Engineer: The target is L-threonylcarbamoyladenylate synthase from a Gemmatimonadota bacterium, an enzyme family that helps make a modified base in tRNA. The binder is a 64-residue minibinder.
Target: MIPFLTPADVASAIPKVRTHLAADGLLAYPTETVYGLGCAPTDAALDRLATLKGRPARKPFLLLVSGLEMLNQCGLVLTPSAKAMAQEFWPGPLTLVLSGGEGRLPDRLRGGGGGIAVRWTSHTDIARLIAACGRPLTSTSANLPGDRRRRAPGRSRRSFPRRWRPMS
Starting binder: MKIILKRFDEESKLEYDTDTPTVKTDENGRITLEVPKGNKPMEEYAKEVVKFMKERLGIEVEEE

In silico complex, binder last:
């Protein structure tokens, strides 16, 4: 069963989310449009996530951070131009592929050039959750094969997949 | 420095699982900005990124 957060529950669930992510659990969480699905950036959790999505980890998952301090703590490198873009556009929907993170982030997050895709999301409640957990959150769309969107495309939060249960 | 602007309908070439404008360096050392096709808010956002690259960073941008 995959625990999920409703938008109203994000802040109140933070202590349980910290424990869940520390145990390499998968979490479904709200975004601006569709739910995201993610985990702590560990090999064990990423294996679970890739299996759930029904595919090998051919495309590395996006990494969400809560700010530039967390990005630095992960050992990710901002070149001068990347730093200027981050300062102008973050928090926001811009994704930067950055080098670094050796020994601190799993190599399976890397693409063919060795970089890791990173974003400081403008979704305030999720950024707070990431900050409170003290570590980055991996991200992919929460759409699973055969799931809900084909049944009720206009009612996003009322029709949850059968494999999902509320974070208690 | 030049940046190549690409759109997501080439997702077979996009290495990362991302749904927003993405800046990366390709295997030839060229910087690309990849933009989700058909997502109008993200396409408009990407125009602001291109503008910043040109005007504040002095980077030439080419469309593929």
How does the starting design sit, and how far can we trust that picture?

Analyst: Every structure and binding effect discussed here is computed, not measured, so whether any design really binds is unknown. In the model, three parts of the binder meet the target. A loop from E11 to P21 runs past the target's K59, P60, G111, G112 and R119, with Y16 packed on P60, V97 and I116. Strand 2 follows, and V23 pairs backbone to backbone with the target strand at T95 and V97. Helix 1 then lays Y45, V49, F52, M53 and L57 against the target's F89, L94, A84 and M85.

Engineer: Start on the helix with Y45->F/E48->Y. Y45 packs on the target's F89, P93 and L94, and its side chain hydrogen-bonds to the backbone of L94. E48 only grazes F89. Quick sanity check: gain, loss, or wash?

Analyst: A wash, by prediction, so the starting design remains the best design so far. F45 keeps its packing and adds W164, while Y48 reaches W164, R165 and P166. The aromatic ring probably matters more at 45 than the hydroxyl, whose hydrogen bond is gone.

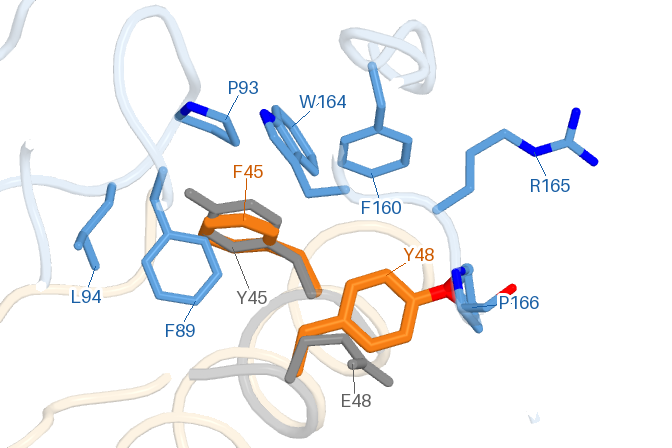
Close-up of Y45->F/E48->Y, with the old side chains gray, the new ones orange and target residues including F89, P93, L94 and W164 blue. Dashes in these pictures mark polar contacts in a single prediction; the text follows the consensus of the predictions, so the two can differ.

Engineer: Now the loop, with Y16->H/T20->I. Y16 packs on P60, V97, G111, G115, I116 and A117, and its side chain bonds to the backbone of G111 and G115. T20 packs on P93 and hydrogen-bonds to T95, R119 and the backbone of P93. Is it correct to say that this mutant outperforms the best design so far in binding the target?

Analyst: Incorrect; it is predicted to underperform by a wide margin, and the reference stays put. The pose shifts. H16 now sits against T31, L62, S139 and T140, and I20 packs on P93, L94 and R119 without T20's hydrogen bonds. Isoleucine's side chain cannot form such bonds, which may be part of the cost, though H16 arrives with it.

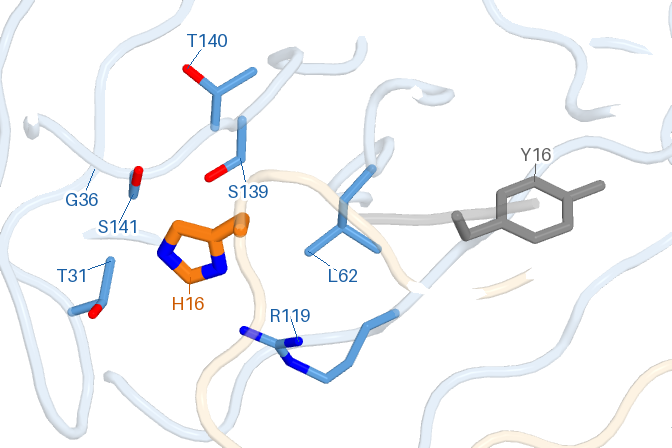
Close-up of Y16->H, the old binder laid onto the new pose, with target residues including T31, L62, S139 and T140.

Engineer: Back to the helix: M42->F/E48->V. M42 packs on P93, and E48 has only its slight touch on F89. Any predicted binding benefit?

Analyst: No benefit, no harm expected, and nothing is carried forward. F42 still packs on P93, and V48 now packs on F89. The salt bridge between the binder's D19 and the target's R119 drops out of this model. Swapping one greasy side chain for another at 42 seems easy to absorb.

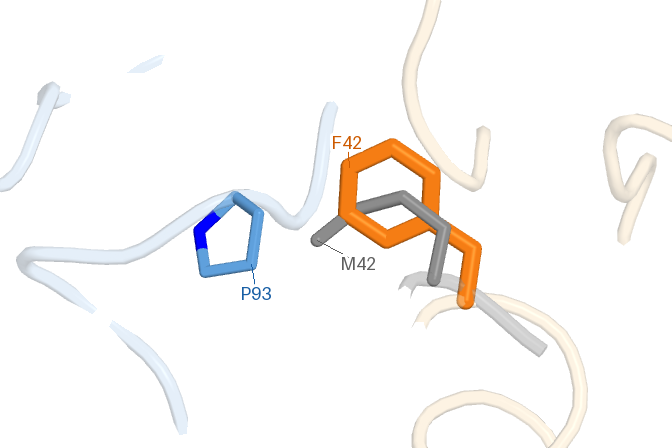
Close-up of M42->F beside the target's P93.

Engineer: Next, V23->T/L57->F. V23, in strand 2, packs on L96 as well as pairing with T95 and V97. L57, near the end of helix 1, packs on A84 and M85. Gain, loss, or wash?

Analyst: Loss, and a large one by prediction; the starting design still leads. The binder adopts a different pose in which T23 holds no lasting contact, although F57 packs on S81, A84 and M85. Threonine is more polar than valine and may suit L96 less well, but the larger F57 could also contribute.

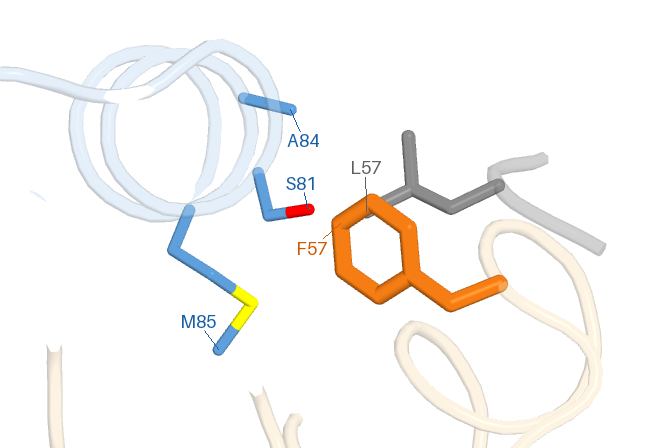
Close-up of L57->F with the target's S81, A84 and M85.

Engineer: Consider P21->N/V23->M. P21 closes the loop with a backbone-to-backbone hydrogen bond to T95, and V23 has the strand pairing and L96 packing just described. Does this mutant outperform the best design so far?

Analyst: Incorrect; the prediction is far worse, so the reference is unchanged. The model settles on no trustworthy pose, which leaves no new contacts to interpret and no way to divide the blame.

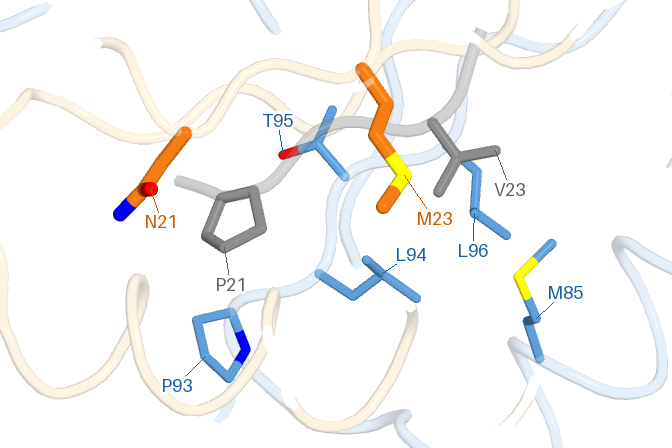
Close-up of P21->N/V23->M, the variant laid onto the earlier design's pose, with target residues including T95 and L96.

Engineer: Keep P21->N but pair it with T22->L. T22 opens strand 2 and packs on T95. Any binding benefit?

Analyst: None. It's a liability, with a large predicted loss, and the starting design stays in front. The binder lands in another pose where neither N21 nor L22 keeps a stable hold on the target. P21->N has now appeared in two poor mutants, each time with a neighboring change.

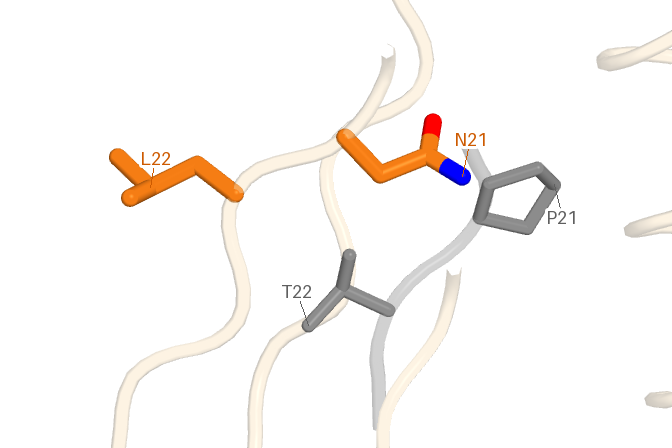
Close-up of P21->N/T22->L, the old binder laid onto the new pose, with no target residue close enough to be drawn.

Engineer: At the front of the loop, E11->D/L14->F. E11's backbone hydrogen-bonds to K59, and L14 just brushes K59. Gain, loss, or wash?

Analyst: Wash, as modelled, and the best design so far is unchanged. D11 keeps the backbone bond to K59, and F14 touches that lysine as lightly as L14 did. Aspartate retains the acidic charge, so little changes here.

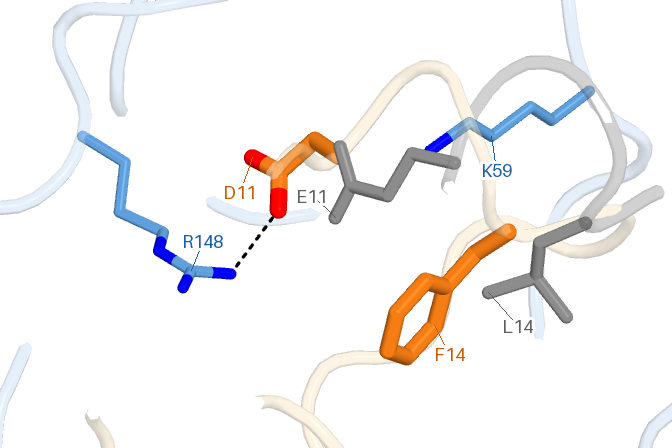
Close-up of E11->D/L14->F, the old binder laid onto the new pose, with the target's K59 and R148.

Engineer: Then E15->T/T22->K. E15's side chain, in the loop, hydrogen-bonds to the backbone of G112, and T22 packs on T95. Is this mutant better than the reference?

Analyst: Incorrect; it is predicted to be plainly worse, so neither substitution is kept. T15 packs on K59, and K22 covers both T95 and V97. Nearby, however, Y16 loses its packing on G115 and I116, and D17 loses its backbone bond to P60. That loosening is a plausible cause, but either substitution could be behind it.

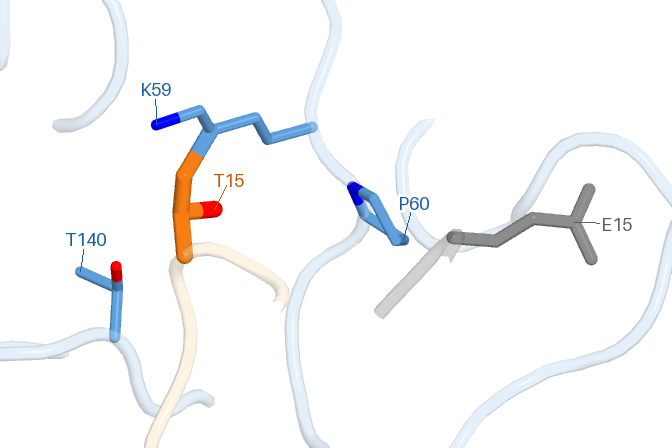
Close-up of E15->T, the old binder laid onto the new pose, with the target's K59, P60 and T140.

Engineer: What about bulk where the loop meets the strand, P21->W/V23->L? Both old residues pair with T95 through their backbones, and V23 also pairs with V97 and packs on L96. Any binding benefit?

Analyst: None; it's a liability, far worse by prediction, and the reference holds. Yet W21 and L23 keep the backbone pairing, W21 adds P93, and L23 adds M85. In the helix, M42 loses P93 and V49 trades L94 for M85. These modest shifts don't explain so large a drop.

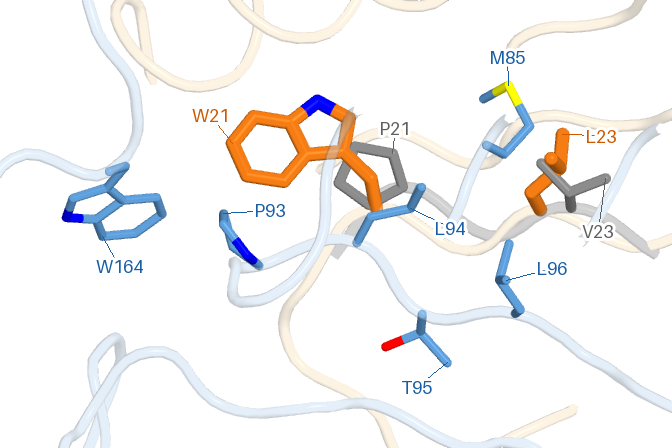
Close-up of P21->W/V23->L with target residues including M85, P93, T95 and L96.

Engineer: Try E15->K/T20->L. E15 bonds to the backbone of G112, while T20 packs on P93 and bonds to T95, R119 and the backbone of P93. Gain, loss, or wash?

Analyst: Loss, again large in the predictions, with no change to the best design so far. K15 just skims P60. L20 packs on P93 and R119 but makes no hydrogen bonds, and Y16 loses its bonds to G111 and G115. Leucine's nonpolar side chain cannot replace threonine's bonds, a likely contributor.

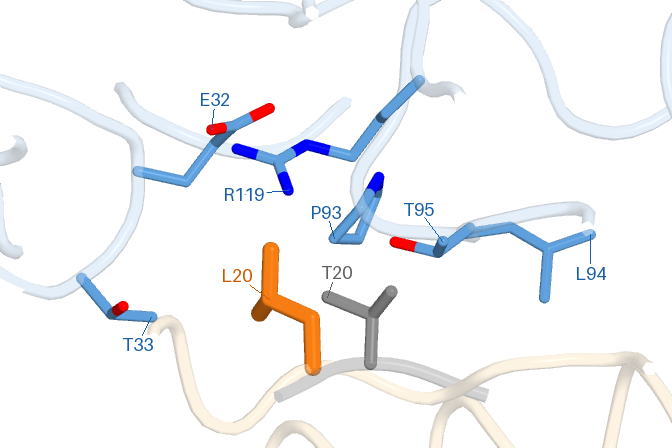
Close-up of T20->L with target residues including P93, T95 and R119.

Engineer: A gentler change at the same loop position: E15->D/E48->K. E15 has its G112 bond, and E48 merely skirts F89. Does it outperform the reference?

Analyst: Incorrect; predicted performance is on par, and the starting design is retained. D15 sits lightly near K59 and P60, K48 stays at the edge of F89, and the D19 salt bridge to R119 is absent. The shorter acid loses the G112 bond without a visible penalty, so that bond may be expendable.

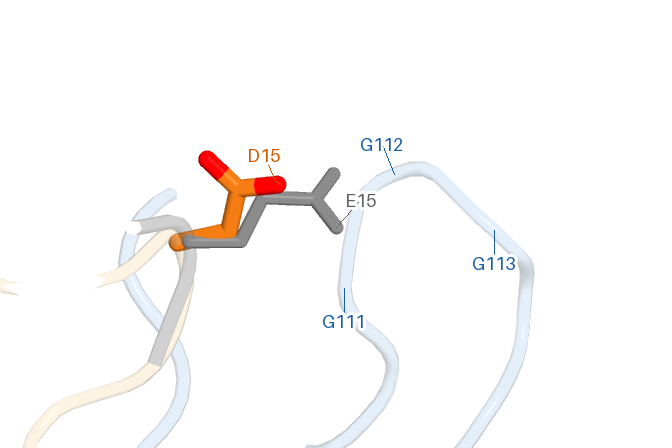
Close-up of E15->D with the target's G111, G112 and G113.

Engineer: Now two residues with rich contacts, T20->M/Y45->N. T20 bonds to T95, R119 and the backbone of P93, and Y45 packs on F89, P93 and L94. Any binding benefit?

Analyst: None. It's a liability, with a large predicted loss, so the reference stands. The model is too unsure of the pose for new contacts to be read. Methionine lacks threonine's hydroxyl and asparagine lacks tyrosine's ring; either could hurt.

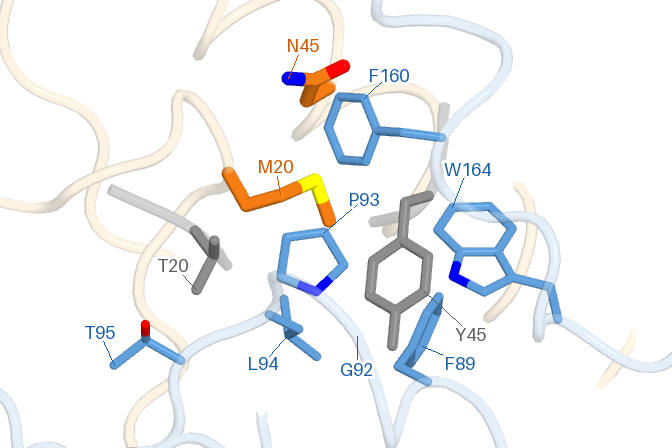
Close-up of T20->M/Y45->N with target residues including F89, P93, L94 and T95.

Engineer: Reverse the charge at 15 and put a proline in the helix: E15->R/E48->P. The old contacts are the G112 bond and the faint touch on F89. Gain, loss, or wash?

Analyst: Wash, according to the prediction, and the starting design keeps its place. R15 hovers near K59 and P60, P48 still skims F89, and Y45 loses its packing on F89. Position 15 seems tolerant of charge. Proline often disturbs helices, so P48 deserves caution all the same.

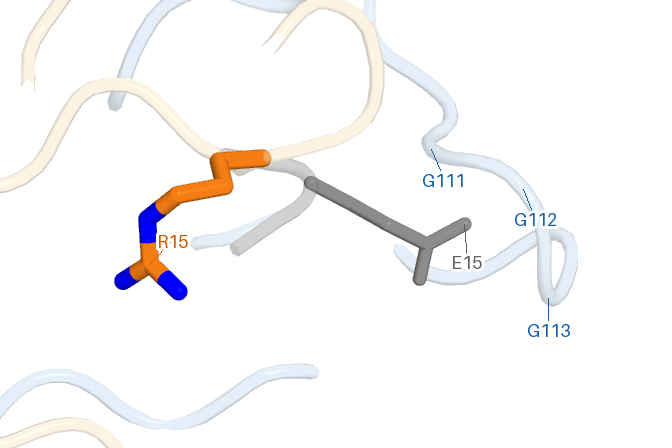
Close-up of E15->R with the target's G111, G112 and G113.

Engineer: Next, E11->T/T25->R. E11 offers its backbone bond to K59, while T25, in strand 2, has no lasting contact with the target. Does this mutant outperform the best design so far?

Analyst: Correct; it is predicted to be better, and it becomes the best design so far, with T11 and R25 carried forward. Oddly, neither new residue holds the target steadily, and the D19 salt bridge to R119 is missing from this model. The contacts don't explain the gain or show which substitution supplies it.

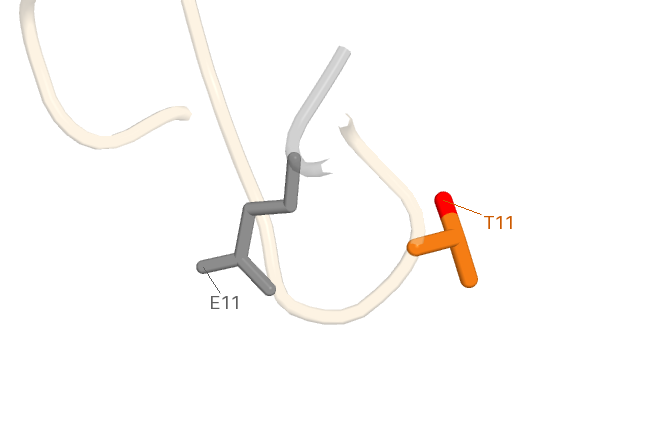
Close-up of E11->T, the old binder laid onto the new pose, with no target residue close enough to be drawn.

Engineer: On that new background, Y16->M/L33->Y. Y16 packs on P60, V97, G111, G115 and A117 and bonds to the backbone of G111 and G115. L33, in strand 3, has no stable target contact. Any binding benefit?

Analyst: None; it's a liability, far worse by prediction, and the T11/R25 design remains the reference. No dependable pose emerges. Methionine cannot supply tyrosine's hydroxyl or ring, a likely problem, though a fault from Y33 isn't excluded.

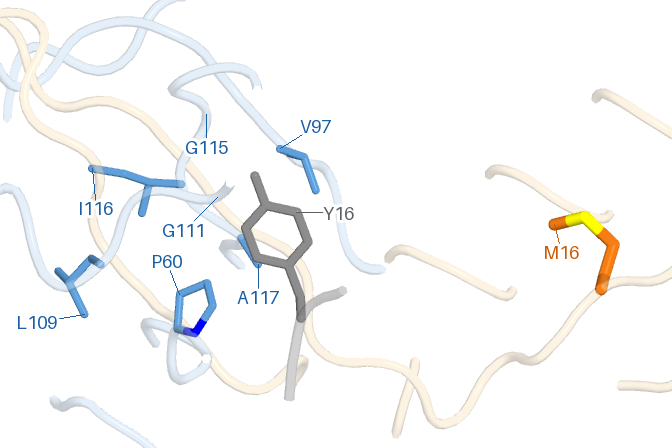
Close-up of Y16->M, the variant laid onto the earlier design's pose, with target residues including P60, V97, G111 and G115.

Engineer: And L33->K/Y45->Q? L33 is away from the target, while Y45 packs on F89, P93 and L94 and bonds to the backbone of L94. Gain, loss, or wash?

Analyst: Loss, a large one as modelled, so the reference stays. The pose differs, K33 finds no lasting contact, and Q45 only glances off P93. Glutamine is polar and has no ring to lay on that greasy patch, which probably hurts.

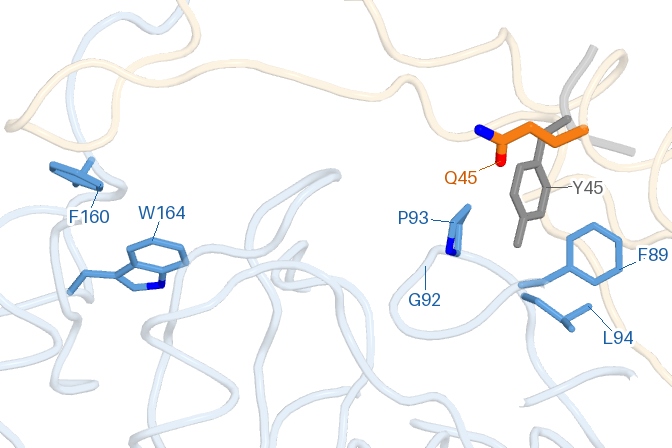
Close-up of Y45->Q with target residues including F89, P93, L94 and W164.

Engineer: Two prolines in the loop, K13->P/L14->P. K13 has no steady contact, and L14 lightly touches K59. Is this mutant better than the reference?

Analyst: Correct; the prediction puts it ahead, and P13 and P14 join T11 and R25 in the new best design so far. Both prolines touch K59 only lightly. Such faint contacts don't account for the improvement, and the two substitutions are not tested apart.

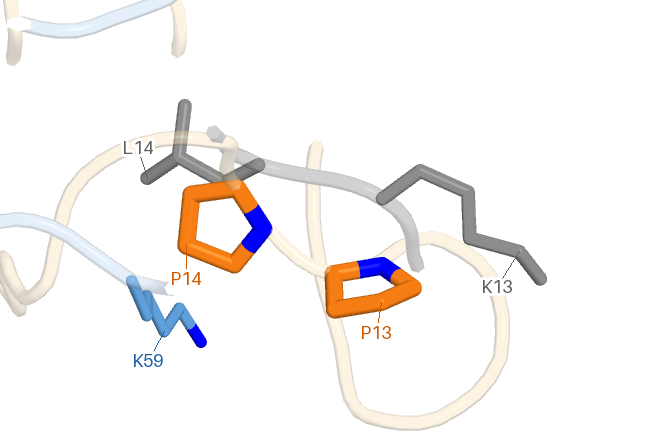
Close-up of K13->P/L14->P with the target's K59.

Engineer: With those four in place, T18->S/M53->A. T18, in the loop, hydrogen-bonds to T95, and M53, in helix 1, packs on M85. Any binding benefit?

Analyst: None; it's a liability, with a large predicted loss, and the four-substitution design is kept. S18 and A53 barely meet T95 and M85. D17 loses a salt bridge to R55 and its packing on F61, while Y45's bond moves from the backbone of L94 to that of F89. Alanine is much smaller than methionine and probably fills the space against M85 poorly, but S18 may share the blame.

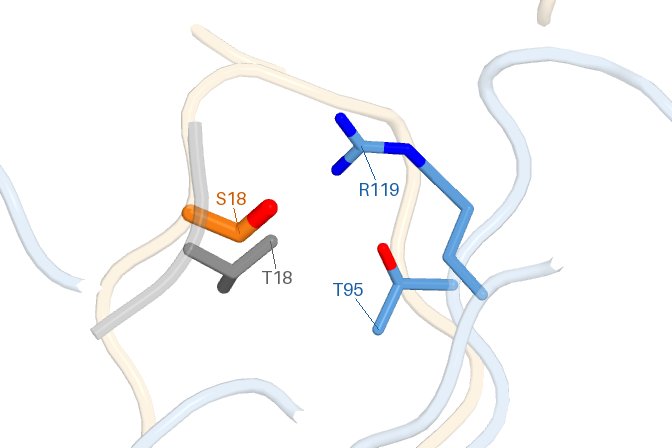
Close-up of T18->S with the target's T95 and R119.

Engineer: So which design finishes as the overall best?

Analyst: The one carrying E11->T, K13->P, L14->P and T25->R, predicted to be better than the start.
Final binder: MKIILKRFDETSPPEYDTDTPTVKRDENGRITLEVPKGNKPMEEYAKEVVKFMKERLGIEVEEE

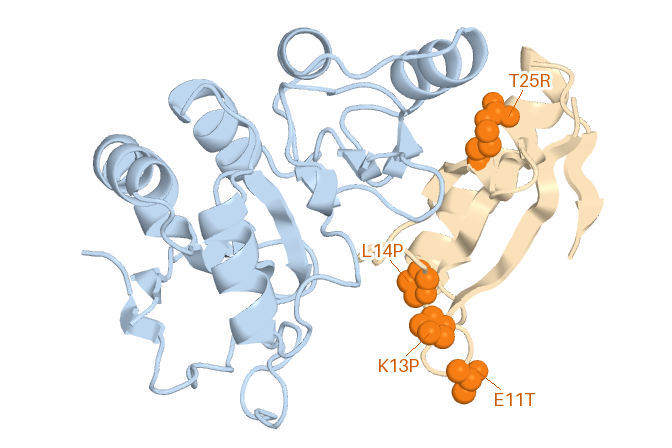
The whole final complex, with the target pale blue, the binder pale orange and the side chains that differ from the start shown as orange spheres.

Engineer: What does this target want from a binder?

Analyst: The predictions favor keeping the contact core and adjusting its surroundings. In the loop, they favor tyrosine at 16, against P60, V97 and the G111–G115 stretch, and threonine at 20, which both packs and hydrogen-bonds. Histidine or methionine at 16, and isoleucine, leucine or methionine at 20, appear only in mutants with large predicted losses, though always alongside another change.

Where the loop enters strand 2, P21 and V23 pair with T95, and every mutant altering either one fares far worse. Keep both, while remembering that the P21->W/V23->L contacts look sound and the cause stays open. On the helix, position 45 wants an aromatic ring: phenylalanine holds level, whereas asparagine and glutamine come with large losses. M53 probably needs its bulk against M85. V49 and F52 add greasy packing on F89 but are never tested, nor are D17 and D19, which face R55 and R119 in the final model.

Position 48 looks permissive, and 15 accepts aspartate or arginine in mutants that hold level. Both predicted gains come from pairs that include front-loop changes near K59, yet without contacts that explain them. Avoid trading away Y16, T20 or the ring at 45, and test the paired changes singly before crediting either partner.